Substitutions in an antibody Fv against a Herbaspirillum DUF1488 family protein

The target is a DUF1488 family protein from Herbaspirillum: MSKQFLLESPRDTGDDRVTFIIRNNGTMLPGFVTRAALISIGGLTSNNIVALYTEHRARIAEAVKKRMAQPGLVPYIALTLEDLQQALPLQAAQAE

The starting Fv has heavy (H:) and light (L:) chains, each numbered sequentially: VH: EVTLKESGPALVKPTQTLTLTCTFSGFSLSSSISVVGWIRQPPGKALEWLANILDDVFPVYNPSLKNRLTISKDTSKNQVVLTMTNMDPVDTATYYCARYASSTFPVWGQGTMVTVSS VL: DIQMTQSPSSLSASVGDRVTITCLASEDIGNDLAWYQQKPGKAPKLLIYATSYKVSGVPSRFSGSGSGTDYTLTISSLQPEDFATYYCQQSFQEPRTFGGGTKVEIK

Folding the sequences together gives this model.
Amino acid sequence: MSKQFLLESPRDTGDDRVTFIIRNNGTMLPGFVTRAALISIGGLTSNNIVALYTEHRARIAEAVKKRMAQPGLVPYIALTLEDLQQALPLQAAQAE
Amino acid sequence: EVTLKESGPALVKPTQTLTLTCTFSGFSLSSSISVVGWIRQPPGKALEWLANILDDVFPVYNPSLKNRLTISKDTSKNQVVLTMTNMDPVDTATYYCARYASSTFPVWGQGTMVTVSS
Amino acid sequence: DIQMTQSPSSLSASVGDRVTITCLASEDIGNDLAWYQQKPGKAPKLLIYATSYKVSGVPSRFSGSGSGTDYTLTISSLQPEDFATYYCQQSFQEPRTFGGGTKVEIK
Repeated sequence: MSKQFLLESPRDTGDDRVTFIIRNNGTMLPGFVTRAALISIGGLTSNNIVALYTEHRARIAEAVKKRMAQPGLVPYIALTLEDLQQALPLQAAQAE
Repeated sequence: EVTLKESGPALVKPTQTLTLTCTFSGFSLSSSISVVGWIRQPPGKALEWLANILDDVFPVYNPSLKNRLTISKDTSKNQVVLTMTNMDPVDTATYYCARYASSTFPVWGQGTMVTVSS
Repeated sequence: DIQMTQSPSSLSASVGDRVTITCLASEDIGNDLAWYQQKPGKAPKLLIYATSYKVSGVPSRFSGSGSGTDYTLTISSLQPEDFATYYCQQSFQEPRTFGGGTKVEIK
């Protein structure tokens, strides 16, 4: 049975970041990304941080997948700017 | 260093509601994301997972007990709370809270024994 | 639910023995398997996650292996402090389920 991977329930937690739930098959784990990281990879809207997250959702998902593939006991995934810079949105990569 | 400590009644009568608290030391629930689970162990028997709380608003329950369980965070008290309704003698067990990480439980409280009898 | 069957349920061994404990999942769990040690009156202690990754501070004599449905915990040279009950736990899907335990006793 293949693993189900989803990011869900994004919300503004008031610390200038978006918190979301990572579902990786039967594993569920919180993650977050900061406004600063999202702005640094470029975005057309910056007033609503959840909207900014949504604009980059595919890139965020790819960054989370790469972090989840690393071994380790982590209580949550805190995405860095480097994580986002090294990720490519799946749709953008496939559009060529 | 992060530690967890369970507290609650040692004795509960059948049909009553059990309320257990897990108190964190060395860590603040209000300033960090922390995932907490509850696991129980009847005397001499295997461990049974009960619930996790992933975010302030995202509980996950064992389906066999879902209609009896409620888990929540009280960040002002640095606590996670588990409520279990309609207790029965078969629910007699040691109840543990534990930090969840990558689908496992690397840090456990000492456990609290709950006996259900008339 | 994924059922986890441990064997043996108990064993007697001497210090220095090689001990192998088996955990069988009712379906493929994709190496999402953890091992815990529990001493009487104590909470379980996580030893190994993701089949073979040892938690920091776990002695080198402990190792985990397996794939698919079949997993093992090996203690290469049993020490006095290793007499305990060992549990496996699948972390592939909800609900998290544990094996029935293997009690390792002094011979």

All structures and outcomes described here are computed predictions, and none has been tested experimentally.

The first design, H:Ser103Phe in CDR-H3, looks like an improvement in predicted binding. The serine hydrogen bonds to target Thr27, whereas phenylalanine lies against target Asn24, Thr27, Met28, Leu29 and Met68. Covering this partly hydrophobic patch probably outweighs the lost polar contact. This design becomes the parent sequence.

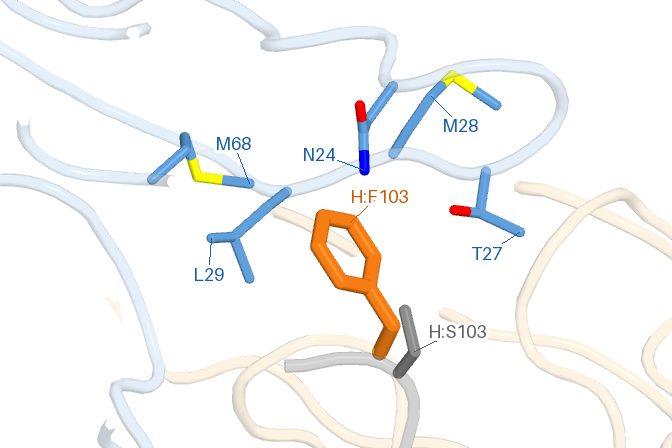
H:Ser103Phe is shown with the old side chain in gray, the new one in orange, and target Asn24, Thr27, Met28, Leu29 and Met68 in blue. Here and below, any dashes link polar atoms that lie close in one sampled model; the description keeps to bonds found in a majority of the models.

For H:Ser102Asp, predicted affinity declines from that of the parent sequence. This CDR-H3 serine hydrogen bonds to the backbone of target Gly72 and Val74. Aspartate keeps the main-chain bond to Val74 but loses the side-chain bonds, presumably because a carboxylate cannot replace a hydroxyl as a donor. Serine is retained.

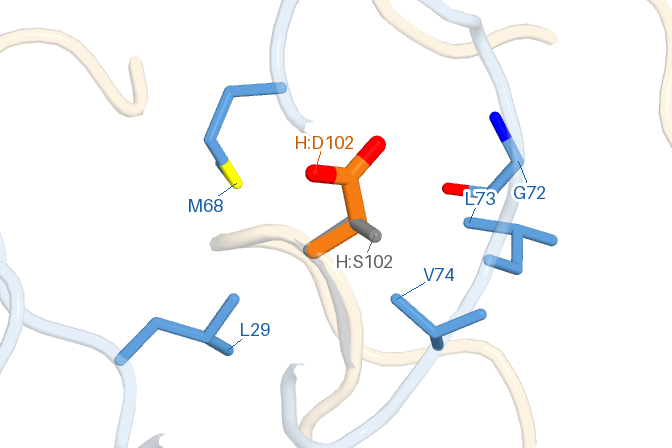
H:Ser102Asp is shown with target Gly72, Leu73 and Val74.

Following H:Leu54Trp in CDR-H2, the Fv is expected to bind more tightly. Leucine contacts target Ile21 and Met28, while tryptophan contacts Ile21 and Pro30, whose ring may suit the broad indole. Elsewhere, H:Phe58 and H:Val60 lose touch with target Met28, and L:Asp32 gains a hydrogen bond to target Asn24. The substitution is carried forward.

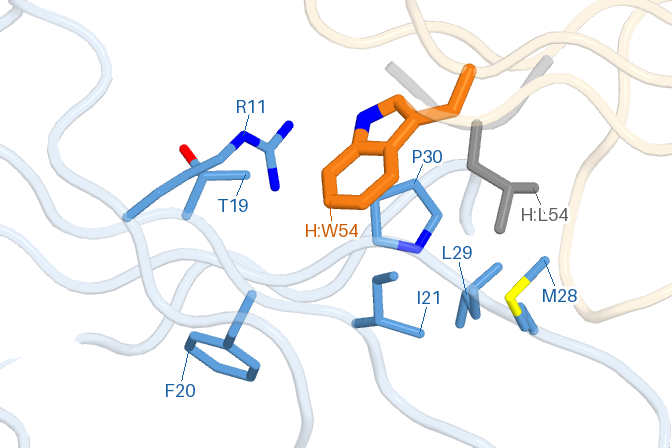
H:Leu54Trp is shown with target Ile21, Met28 and Pro30.

The next design alters CDR-H1 by H:Ser32Phe, and its modelled grip on the target loosens. Neither residue makes a lasting target contact, and H:Tyr100 gains packing against target Met28, so the contacts do not explain the decline. The parent sequence stands.

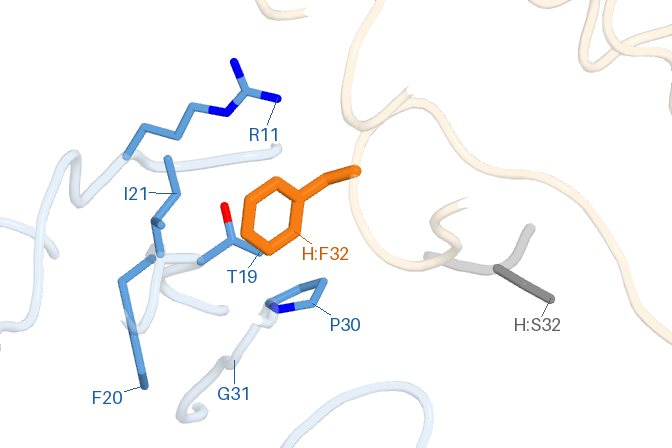
H:Ser32Phe is shown with target Arg11, Thr19, Ile21 and Pro30, with the old binder overlaid on the new pose.

With L:Glu94Gln/L:Arg96Leu in CDR-L3, predicted binding goes down. L:Gln94 forms a main-chain hydrogen bond with target Gly26 and rests against Thr27, residues the glutamate only grazes. However, L:Leu96 gives up most of the arginine's contact with Thr27, and the bond from L:Asp32 to target Asn24 disappears. Neither substitution can be blamed alone, and both are dropped.

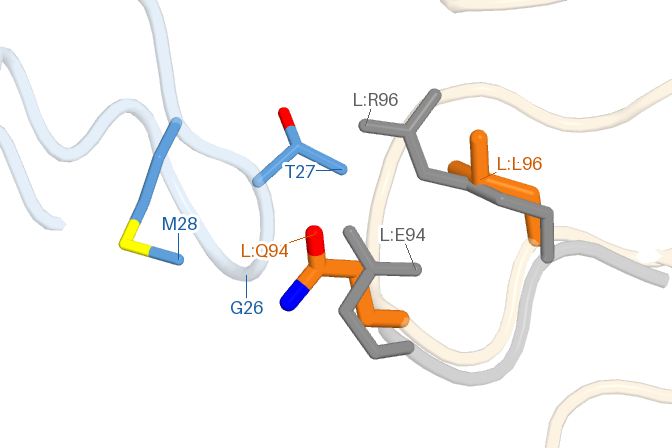
L:Glu94Gln/L:Arg96Leu is shown with target Gly26, Thr27 and Met28.

The H:Tyr100Phe variant is predicted to bind far worse. The CDR-H3 ring still meets target Leu29, but without its hydroxyl it no longer bonds to the backbone of target Met28. The backbone of L:Ser91 also loses its bond to target Thr27. The hydroxyl thus appears to anchor the Fv on this strand, and tyrosine stays.

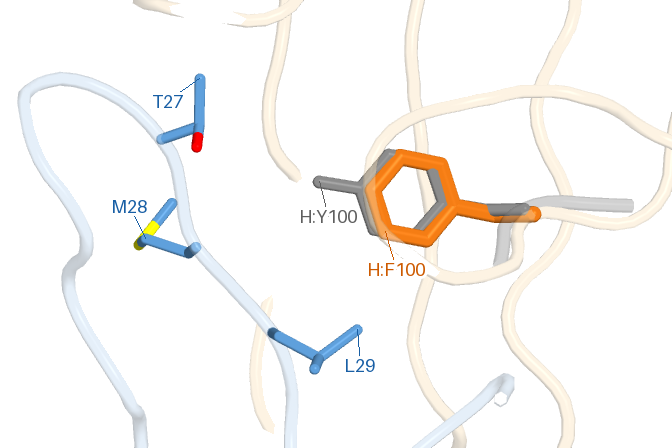
H:Tyr100Phe is shown with target Thr27, Met28 and Leu29.

The H:Ser30Asp/H:Arg99Phe design looks like a step forward in the predictions. In CDR-H1, aspartate forms a salt bridge with target Arg17, where serine has no stable contact. In CDR-H3, phenylalanine lies against target Pro75, as arginine does. H:Ser32 now touches target Thr13 and hydrogen bonds to Arg17, while H:Ala101 trades target Leu73 for Pro75. The gain could reflect charge pairing, a less polar neighbor for the proline, or both. The pair enters the parent sequence.

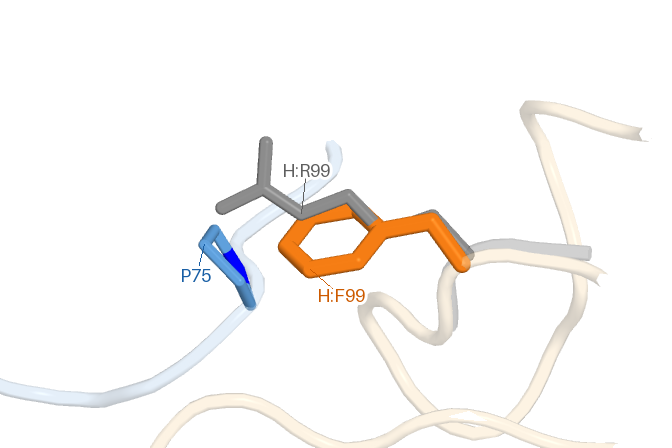
H:Arg99Phe is shown with target Pro75.

For H:Ser32His/L:Tyr49Val, computed affinity shows no real departure from the parent sequence. Histidine keeps the contact with target Thr13 but loses the bond to Arg17. The framework valine still meets target Leu73 but lacks the tyrosine's bond to the Gly72 backbone. H:Ser102 also loses its bond to Gly72, and L:Leu46 its contact with Leu73. A new bond from L:Tyr53 to Gly72 may partly compensate. Neither substitution is kept.

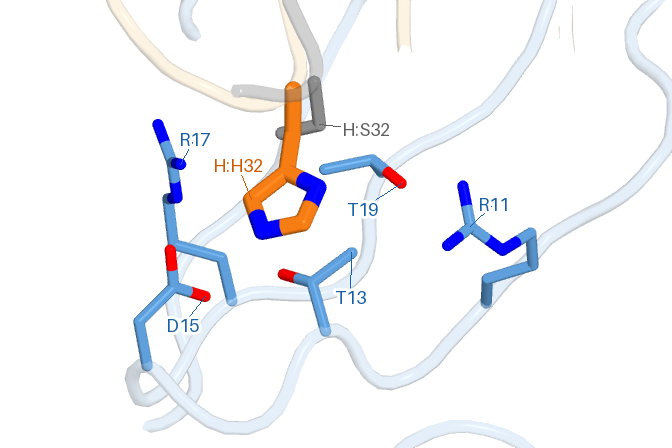
H:Ser32His is shown with target Thr13 and Arg17.

Following L:Gly30Ala in CDR-L1, the Fv is expected to bind about as tightly as the parent sequence. Glycine only brushes target Lys3, whereas the alanine backbone hydrogen bonds to it. This bond near the target's N terminus seems to add little, and glycine remains.

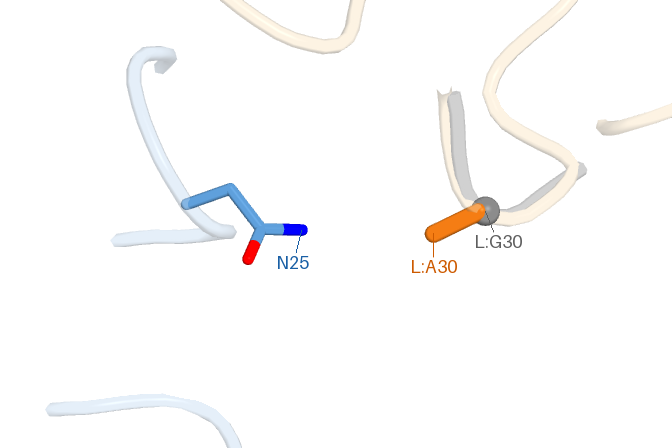
L:Gly30Ala is shown with target Asn25.

When CDR-H3 is altered by H:Tyr100Trp, the predicted grip loosens greatly. Tryptophan preserves packing against target Met28 and Leu29 but not the hydrogen bond to the Met28 backbone. H:Asp30 and H:Ser32 also lose their target contacts. Together with the phenylalanine result, this suggests that an aromatic ring is insufficient without a well-placed hydroxyl. The substitution is discarded.

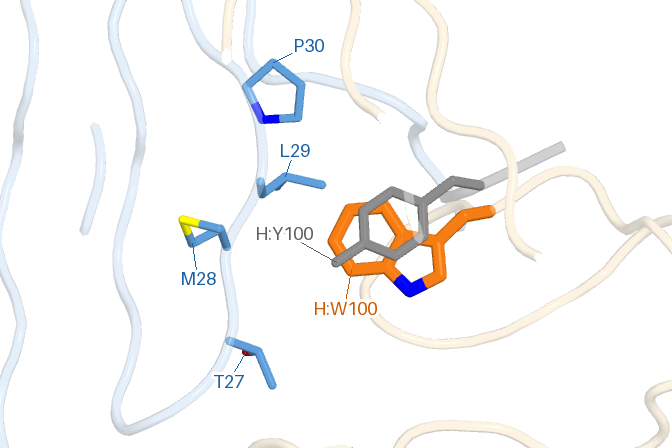
H:Tyr100Trp is shown with target Thr27, Met28, Leu29 and Pro30.

With H:Trp54Leu/L:Val55Gln, modelled binding falls. The restored leucine contacts target Ile21 as well as Met28 and Pro30, the residues tryptophan touches in the current parent sequence. In CDR-L2, glutamine largely loses the valine's contact with target Leu73, and H:Asp30 and H:Ser32 again disengage. The result agrees with the earlier preference for tryptophan, although the two effects are not separated here. Both substitutions are dropped.

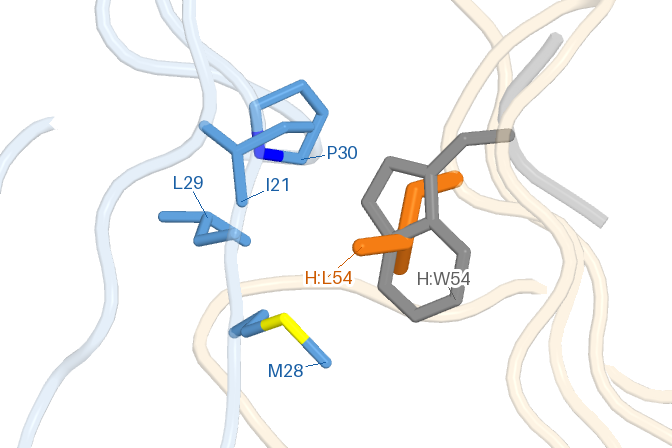
H:Trp54Leu is shown with target Ile21, Met28 and Pro30.

The L:Val55Asp variant is predicted to bind about equally well. Aspartate, like valine, sits against target Leu73, so a hydrophobic side chain seems unnecessary here. H:Val57 gains contact with target Ile21 and H:Ala101 with Leu73, while the CDR-H1 contacts with target Thr13 and Arg17 vanish, suggesting that their loss can be absorbed. The parent sequence is unchanged.

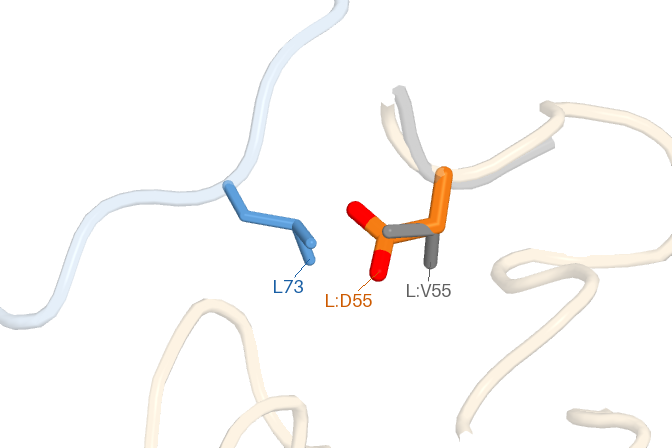
L:Val55Asp is shown with target Leu73.

The H:Asp55Glu design looks neutral in the predictions. Either acid at this CDR-H2 position forms a salt bridge with target Arg11, whose flexible side chain probably accommodates the extra length. H:Asp30 gains contact with target Tyr76, and H:Ser32 leaves target Thr13. Aspartate is retained.

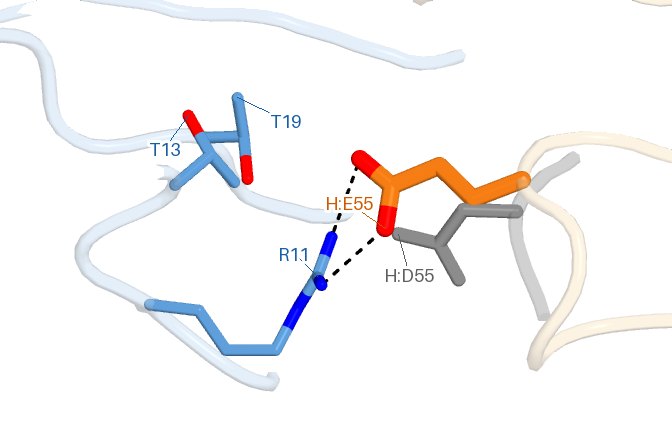
H:Asp55Glu is shown with target Arg11, Thr13 and Thr19.

For L:Ser91Asp in CDR-L3, predicted affinity drops below that of the parent sequence. Aspartate keeps the backbone hydrogen bond to target Thr27 and adds packing there. However, H:Tyr100 loses its bond to target Met28, H:Ser32 its bond to target Arg17, and L:Gln93 its contact with target Gly26. Disturbance of the tyrosine by the new charge is a plausible cause, and serine stays.

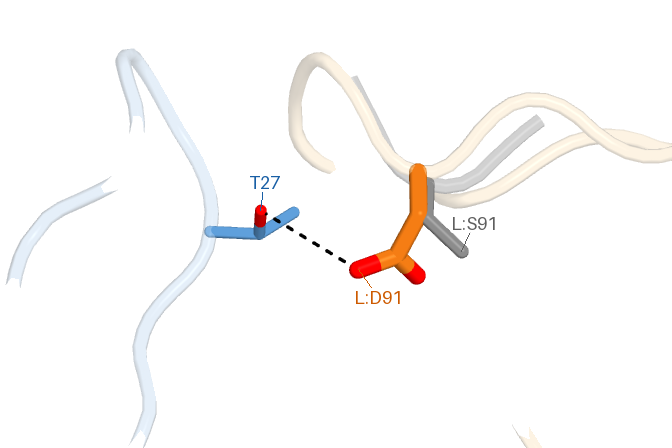
L:Ser91Asp is shown with target Thr27.

Following H:Ile33Val in CDR-H1, the Fv is expected to bind about as tightly as before. Valine is a methyl group smaller yet still reaches target Pro30, Phe32 and Tyr76, so either branched side chain appears to suit this ring-rich patch. The substitution is not carried forward.

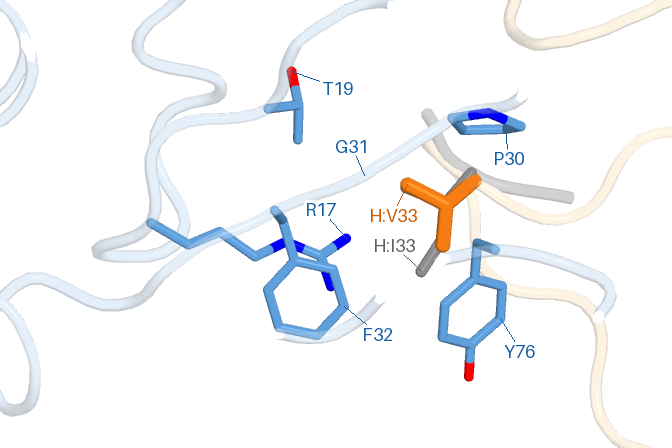
H:Ile33Val is shown with target Pro30, Phe32 and Tyr76.

Altering CDR-L3 by L:Gln93Gly leaves the modelled grip much as it is. Glutamine rests against target Gly26, whereas glycine only skims Gly26 and Thr27, which suggests that this side chain contributes little. Glutamine is kept.

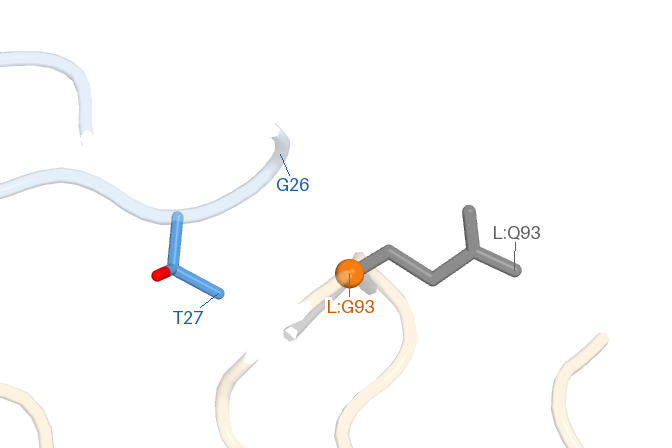
L:Gln93Gly is shown with target Gly26 and Thr27.

The best design overall carries H:Ser30Asp/H:Leu54Trp/H:Arg99Phe/H:Ser103Phe. It is predicted to bind far better than the starting Fv, and its interface is modelled with confidence.

Its sequence is: VH: EVTLKESGPALVKPTQTLTLTCTFSGFSLDSSISVVGWIRQPPGKALEWLANIWDDVFPVYNPSLKNRLTISKDTSKNQVVLTMTNMDPVDTATYYCAFYASFTFPVWGQGTMVTVSS VL: DIQMTQSPSSLSASVGDRVTITCLASEDIGNDLAWYQQKPGKAPKLLIYATSYKVSGVPSRFSGSGSGTDYTLTISSLQPEDFATYYCQQSFQEPRTFGGGTKVEIK

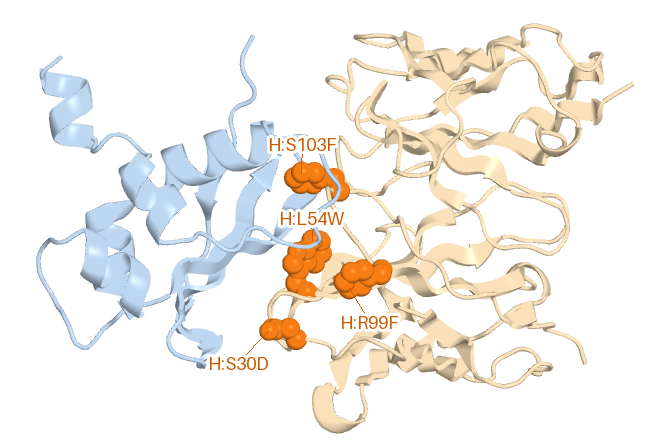
The final complex is shown with the target in pale blue, the Fv in pale orange, and the side chains that differ from the start as orange spheres.

Against this target, the predictions favor a CDR-H3 that combines hydrophobic packing with hydrogen bonds to the target backbone. H:Tyr100 is the most sensitive position tested and appears to need its hydroxyl for target Met28. Serine is preferred to aspartate at H:102, beside target Gly72 and Val74, and phenylalanine to serine at H:103, over target Leu29 and Met68. In CDR-H2, tryptophan is favored at H:54 against target Pro30. H:Asp30 and H:Phe99, facing target Arg17 and Pro75, are favored as a pair.

The predictions accept either acid at H:55 opposite target Arg11, and isoleucine or valine at H:33, and they tolerate the single substitutions at L:30, L:55 and L:93. They argue against other aromatic residues at H:100, aspartate at H:102 or L:91, phenylalanine at H:32, and the L:Glu94Gln/L:Arg96Leu pair.